# Editing a nanobody against toxin ParE1

Target, toxin ParE1 from Devosia: MRFSLNYKAVMPMRAIDLKPLAREDWRGIWDHGIENWSATTAKSYYNRIANRLEDLAVGKLIGLPAYNYPGVLKSLIGSHAIYFRIEPKTLTVLRILHQGMDVGKNL

Starting nanobody (both chains numbered sequentially): QVQLVESGGGLVQAGGSLRLSCAASGFTFGPTIMAWYRQAPGKEREWVAAILTRRNEIKYADSVKGRFTISRDNAKNTVYLQMNSLKPEDTAVYYCYVFSMSTYWGQGTQVTVSA

Co-folded model of the target and the binder:
């Protein structure tokens, strides 16, 4: 795994494109958190996911290859994995799945 | 429900200045990224500047560094782009971009810099 941590470098910021399924995934995580935890805990978890997406968009973190899915990367955060593609100007978020989910049935 | 209202574009001579504004409203979750992009005729859209709002981190494309300043008004959820020392190559449609659990784009505002 290669990790880029250069706060002084000016990096192109990629626009985040959250695909419909990924948007639904994230909304579901939020709804689950509100229903089963406190609002404070749900908000904290929302912010962790948002921070991860920001770090990926600006190139502070890079993902790991997603098993059996060429061109797809993943980043683990909390109990979830963010599945995405990187292009020169765009970070495309495909899914945000619980780590116990079967990737083949959900990608 | 989410609305982005851009303003401040126009025609200006090289060396001049313009200030763009983007008022953002209707969000359930506060914006985590507020940014400006631009697209010149016949070219792909390119990133100009961004604020990562929770970290108060500001970033610029190399082509505008030192000439443009991005800022926000926290109370109004408004992001600004102060553009100084404008050049003809800055001519483009400028788009406001907001990320808040989804991606939102403004309609764009035209900036034209004459020689």
């Amino acid at each position: 795994m290669r990790f880029s941590l250069n706060y002084k470098a000016v990096m192109p910021m990629r626009a985040i494109d959250l695909k419909p399924l990924a948007r639904e995934d994230w909304r579901g995580i939020w709804d689950h958190g509100i229903e089963n935890w406190s609002a404070t805990t749900a908000k904290s978890y929302y912010n962790r996911i948002a921070n991860r997406l920001e770090d990926l968009a600006v190139g502070k973190l890079i993902g790991l290859p997603a098993y059996n899915y060429p061109g797809v990367l993943k980043s683990l955060i909390g109990s979830h994995a963010i599945y995405f593609r990187i292009e020169p100007k765009t970070l495309t978020v495909l899914r945000i799945l619980h780590q116990g989910m079967d990737v083949g049935k959900n990608l | 429900q989410v609305q982005l209202v851009e303003s401040g574009g126009g025609l200006v001579q090289a060396g001049g200045s313009l200030r763009l504004s983007c008022a953002a409203s209707g969000f359930t979750f506060g914006p985590t990224i507020m940014a400006w992009y631009r697209q010149a005729p016949g070219k792909e859209r390119e990133w100009v500047a961004a604020i990562l709002t929770r970290r108060n981190e500001i970033k610029y494309a190399d082509s505008v560094k030192g000439r443009f300043t991005i800022s926000r008004d926290n109370a109004k959820n408004t992001v600004y782009l102060q553009m100084n020392s404008l050049k003809p190559e800055d001519t483009a449609v400028y788009y406001c971009y907001v990320f808040s659990m989804s991606t939102y784009w403004g309609q764009g505002t035209q900036v034209t810099v004459s020689a």

All structures and binding changes here are computed predictions, not laboratory measurements.

## Mutant 1

Is predicted binding preserved, improved or reduced after changing the binder's leucine 52 to arginine and phenylalanine 99 to tyrosine?

Result: Greatly reduced. Leu52 in CDR2 rests against target Glu54, and Phe99 in CDR3 against the hydrophobic Ile16, Trp26 and Leu53. The mutant cannot be docked reliably. Both edits add polarity, but either could be responsible.

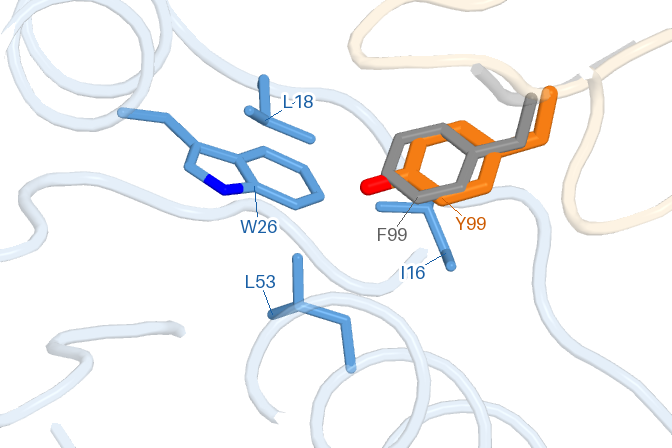
Phenylalanine 99 to tyrosine near target Ile16, Leu18, Trp26 and Leu53, with the old side chain gray, the new orange and the target's residues blue. Dashes in these pictures mark polar contacts in a single prediction; the discussion ignores those that don't recur across predictions.

## Mutant 2

True or false: relative to the incumbent, still the starting design, leucine 52 to tyrosine is predicted to favor binding.

Result: False; it is predicted to disfavor binding. Leucine touches target Glu54, whereas tyrosine leaves the binder's placement uncertain, so contacts cannot show why.

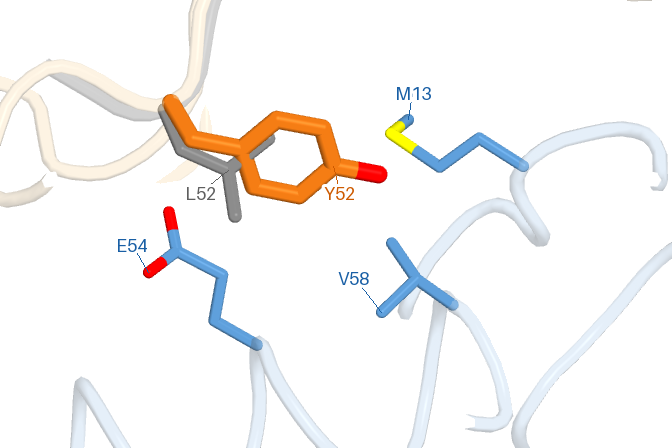
Leucine 52 to tyrosine near target Met13, Glu54 and Val58.

## Mutant 3

For threonine 103 to tyrosine, which way does predicted binding move, if at all?

Result: Sharply downward. Thr103 in CDR3 hydrogen-bonds to the backbone of Ile16 on a target strand. No dependable complex emerges with tyrosine, which may be too long to keep that bond.

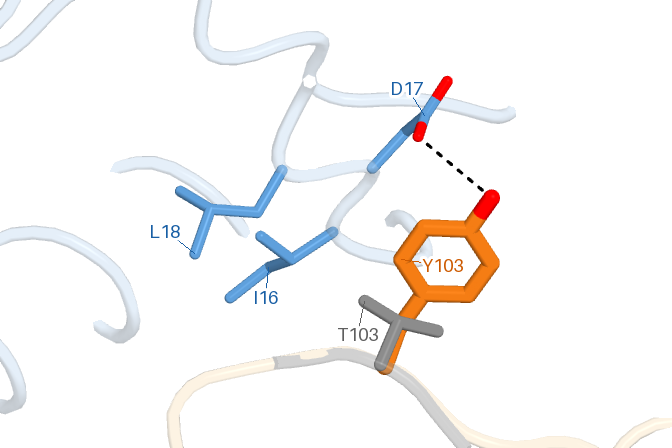
Threonine 103 to tyrosine near target Ile16, Asp17 and Leu18.

## Mutant 4

Suppose arginine 54 is changed to asparagine. Is the nanobody expected to bind more poorly?

Result: No, better. Arg54 in CDR2 hydrogen-bonds to target Asn51 and forms a salt bridge with target Glu54. Asparagine gives up the bridge but hydrogen-bonds to both Asn47 and Asn51, suggesting that a short amide suits this polar stretch of helix. Binder Leu52 also reaches target Met13, although bonds to target Lys89 and from binder Thr32 to target Glu54 lapse. This mutant becomes the incumbent.

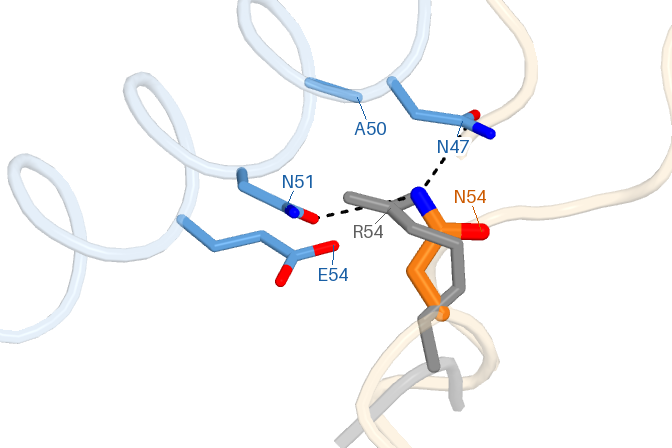
Arginine 54 to asparagine near target Asn47, Ala50, Asn51 and Glu54.

## Mutant 5

Does arginine 55 to leucine preserve, improve or reduce predicted binding?

Result: It reduces it. Arg55 in CDR2 forms salt bridges with target Glu54 and Asp55 and bonds to Asn51's backbone, despite the like charge of Lys60 nearby. Leucine leans on Glu54 and makes a backbone hydrogen bond there, but cannot pair with the acids, the likely cost.

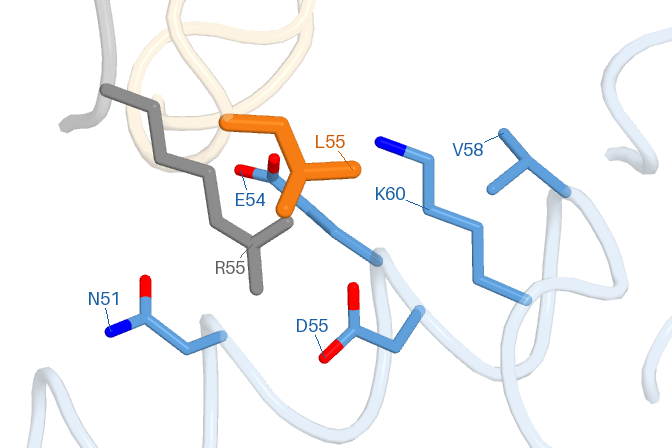
Arginine 55 to leucine near target Asn51, Glu54, Asp55, Val58 and Lys60.

## Mutant 6

True or false: arginine 55 to aspartate is predicted to bind better than the incumbent.

Result: False; it is predicted to bind worse. Aspartate replaces arginine's salt bridges with no lasting contact. As with leucine, binder Glu57 pairs with target Lys60 while binder Asn54 loses its bond to target Asn47. The acidic patch seems to want a positive partner.

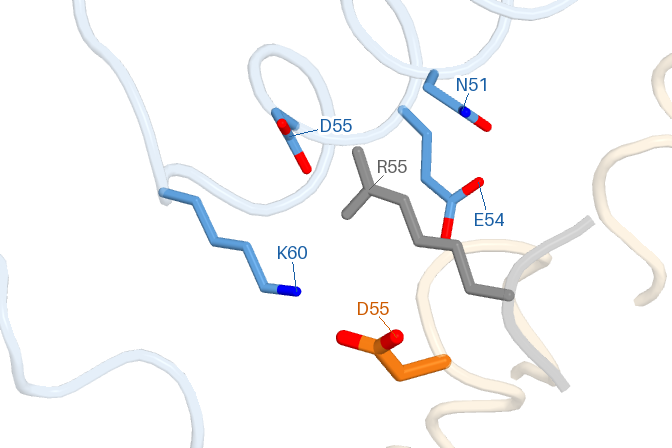
Arginine 55 to aspartate near target Asn51, Glu54, Asp55 and Lys60.

## Mutant 7

In which direction, if any, does isoleucine 33 to proline shift predicted binding?

Result: Steeply downward. Ile33 in CDR1 lies against target Met13 and Glu54. With proline, the model finds no convincing arrangement. Proline may remove useful hydrophobic bulk or distort the binder's backbone.

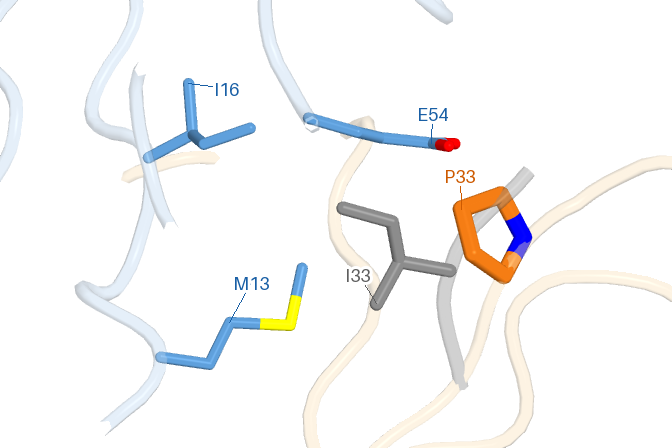
Isoleucine 33 to proline, laid onto the earlier design's pose, near target Met13, Ile16 and Glu54.

## Mutant 8

Suppose serine 100 becomes isoleucine. Is a poorer binder predicted?

Result: Yes, a much poorer one. Ser100 in CDR3 only grazes target Tyr46, yet isoleucine leaves the docking unresolved. So faint a contact explains little; the loop may need a small residue here.

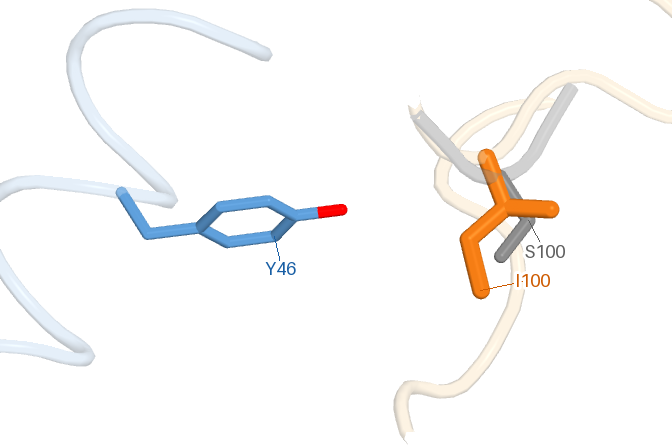
Serine 100 to isoleucine near target Tyr46.

## Mutant 9

Is predicted binding preserved, improved or reduced by leucine 52 to phenylalanine?

Result: Improved. Phenylalanine keeps leucine's contacts with target Met13 and Glu54 and extends to Val58, while binder Tyr37 and Tyr97 also settle against Met13. A larger nonpolar side chain seems to fill this site better. Tyrosine's earlier setback could reflect its hydroxyl, though that mutant also still had Arg54. Phe52 joins Asn54 in the incumbent.

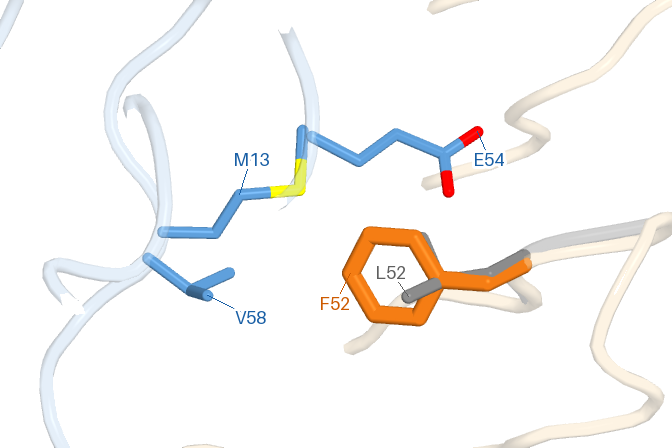
Leucine 52 to phenylalanine near target Met13, Glu54 and Val58.

## Mutant 10

True or false: phenylalanine 29 to leucine together with tyrosine 97 to isoleucine is predicted to favor binding.

Result: False; the pair is predicted to disfavor it strongly. In CDR1, Leu29 retains phenylalanine's contacts with target Trp30 and Tyr46. In CDR3, Ile97 loses tyrosine's contacts with target Met13 and Ala15 and its hydrogen bond to Ile16's backbone. That casts suspicion on position 97, but neither edit is tested alone.

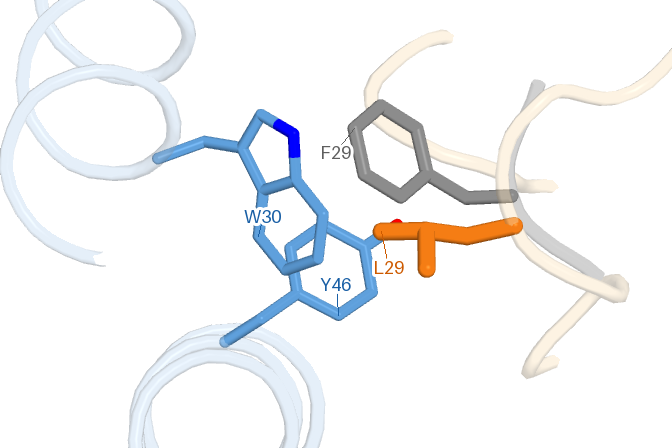
Phenylalanine 29 to leucine near target Trp30 and Tyr46.

## Mutant 11

For phenylalanine 52 to valine, what is the direction of any predicted change in binding?

Result: Downward. Valine reaches only target Glu54, giving up Met13 and Val58, and binder Tyr37 and Tyr97 also part from Met13. It appears too short to support this hydrophobic cluster.

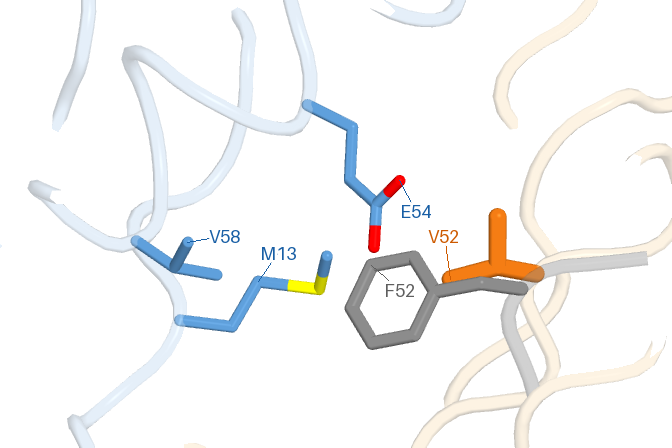
Phenylalanine 52 to valine near target Met13, Glu54 and Val58.

## Mutant 12

Suppose phenylalanine 29 is changed to tyrosine. Is the nanobody expected to bind more poorly?

Result: No, about as well as before. Either ring sits against target Trp30 and Tyr46, and the hydroxyl adds no new bond. The incumbent keeps Phe29.

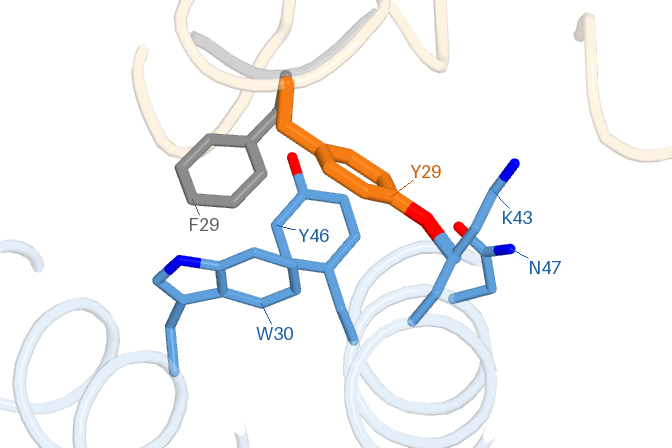
Phenylalanine 29 to tyrosine near target Trp30, Lys43, Tyr46 and Asn47.

## Mutant 13

Do phenylalanine 29 to tyrosine and glycine 30 to proline together preserve, improve or reduce predicted binding?

Result: They greatly improve it. Tyr29 keeps the same aromatic partners. Gly30 has no stable contact, but proline nestles against target Trp30 and Tyr46 and makes a backbone hydrogen bond to Tyr46, which binder Thr32 now touches too. Since Tyr29 alone changes little, the gain points to proline, which may also stiffen CDR1. Both edits enter the incumbent.

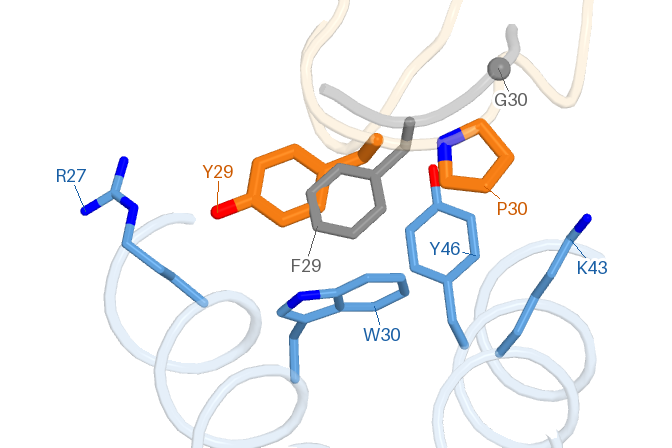
Phenylalanine 29 to tyrosine and glycine 30 to proline near target Arg27, Trp30, Lys43 and Tyr46.

## Mutant 14

True or false: relative to the incumbent, serine 100 to tyrosine is predicted to favor binding.

Result: False; predicted binding is much worse. Like serine, tyrosine merely brushes target Tyr46, but binder Pro30 loses its hold on target Trp30 and Tyr46. New contacts elsewhere, such as binder Met101 with Trp30, do not compensate. As with isoleucine, bulk here may unsettle the loops.

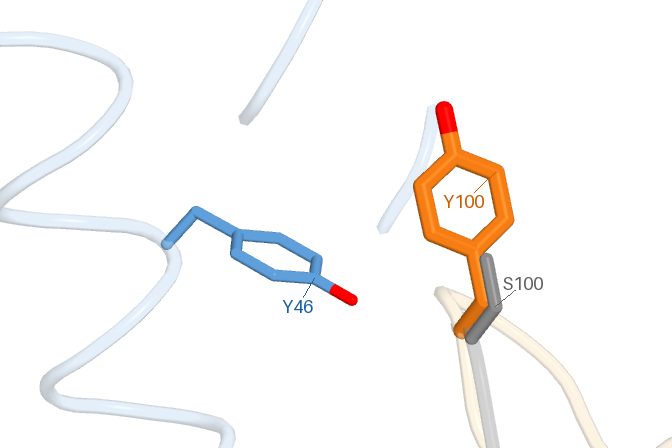
Serine 100 to tyrosine near target Tyr46.

## Mutant 15

Which way, if any, does tyrosine 29 to lysine move predicted binding?

Result: Far downward. Lysine still touches target Trp30 and Tyr46, but neighboring Pro30 loses both. A flexible, charged chain may support the proline less well than a ring does.

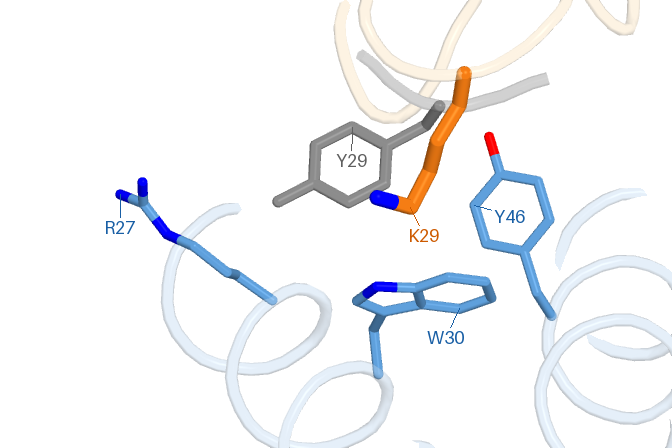
Tyrosine 29 to lysine near target Arg27, Trp30 and Tyr46.

## Mutant 16

Suppose tyrosine 29 becomes aspartate. Is a poorer binder predicted?

Result: Yes, a far poorer one. Aspartate forms a salt bridge with target Arg27 but abandons Trp30 and Tyr46, and binder Pro30 also leaves Trp30. The charge pair apparently cannot replace the aromatic contacts.

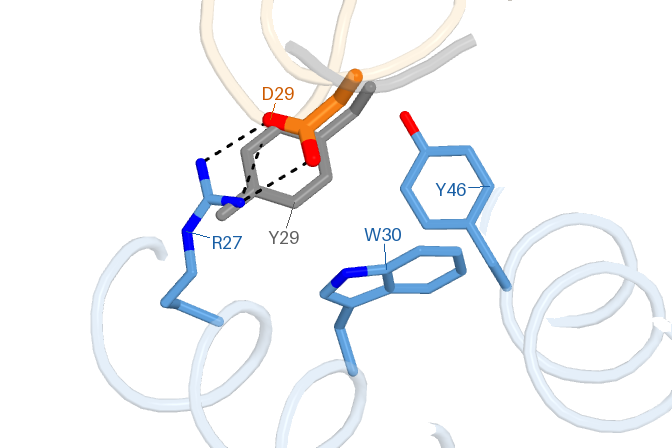
Tyrosine 29 to aspartate near target Arg27, Trp30 and Tyr46.

## What the predictions favor

The best design is mutant 13, which carries Tyr29, Pro30, Phe52 and Asn54 and is predicted to bind far better than the start.

Its sequence: QVQLVESGGGLVQAGGSLRLSCAASGFTYPPTIMAWYRQAPGKEREWVAAIFTNRNEIKYADSVKGRFTISRDNAKNTVYLQMNSLKPEDTAVYYCYVFSMSTYWGQGTQVTVSA

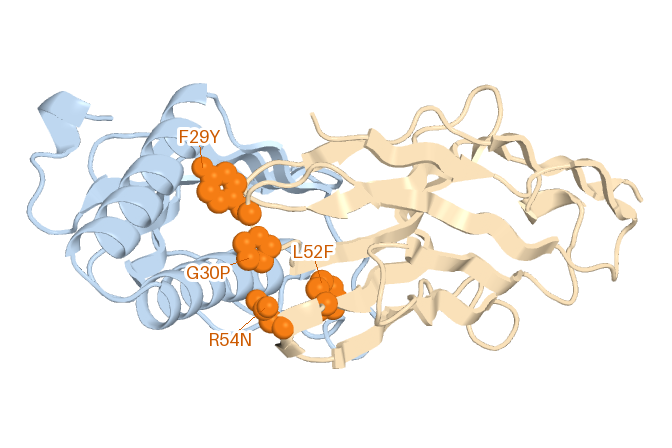
The final complex, with the target pale blue, the binder pale orange and side chains that differ from the start as orange spheres.

Against target Trp30 and Tyr46, the predictions favor an aromatic ring at binder position 29 followed by proline. Around target Met13, they favor Ile33 and Phe52, alongside framework Tyr37 and Trp47. The target's polar helix suits a short amide at binder position 54, facing Asn47 and Asn51, and arginine at 55, facing Glu54 and Asp55.

In CDR3, the modelled interface relies on Tyr97 and Thr103 bonding to the backbone of target Ile16, with Phe99 and Met101 providing hydrophobic contact around target Trp26. Of these, only Thr103 is edited alone.

The predictions argue against charge at binder position 29, proline at 33, valine or tyrosine at 52, loss of the positive charge at 55, and bulky side chains at 100 or 103.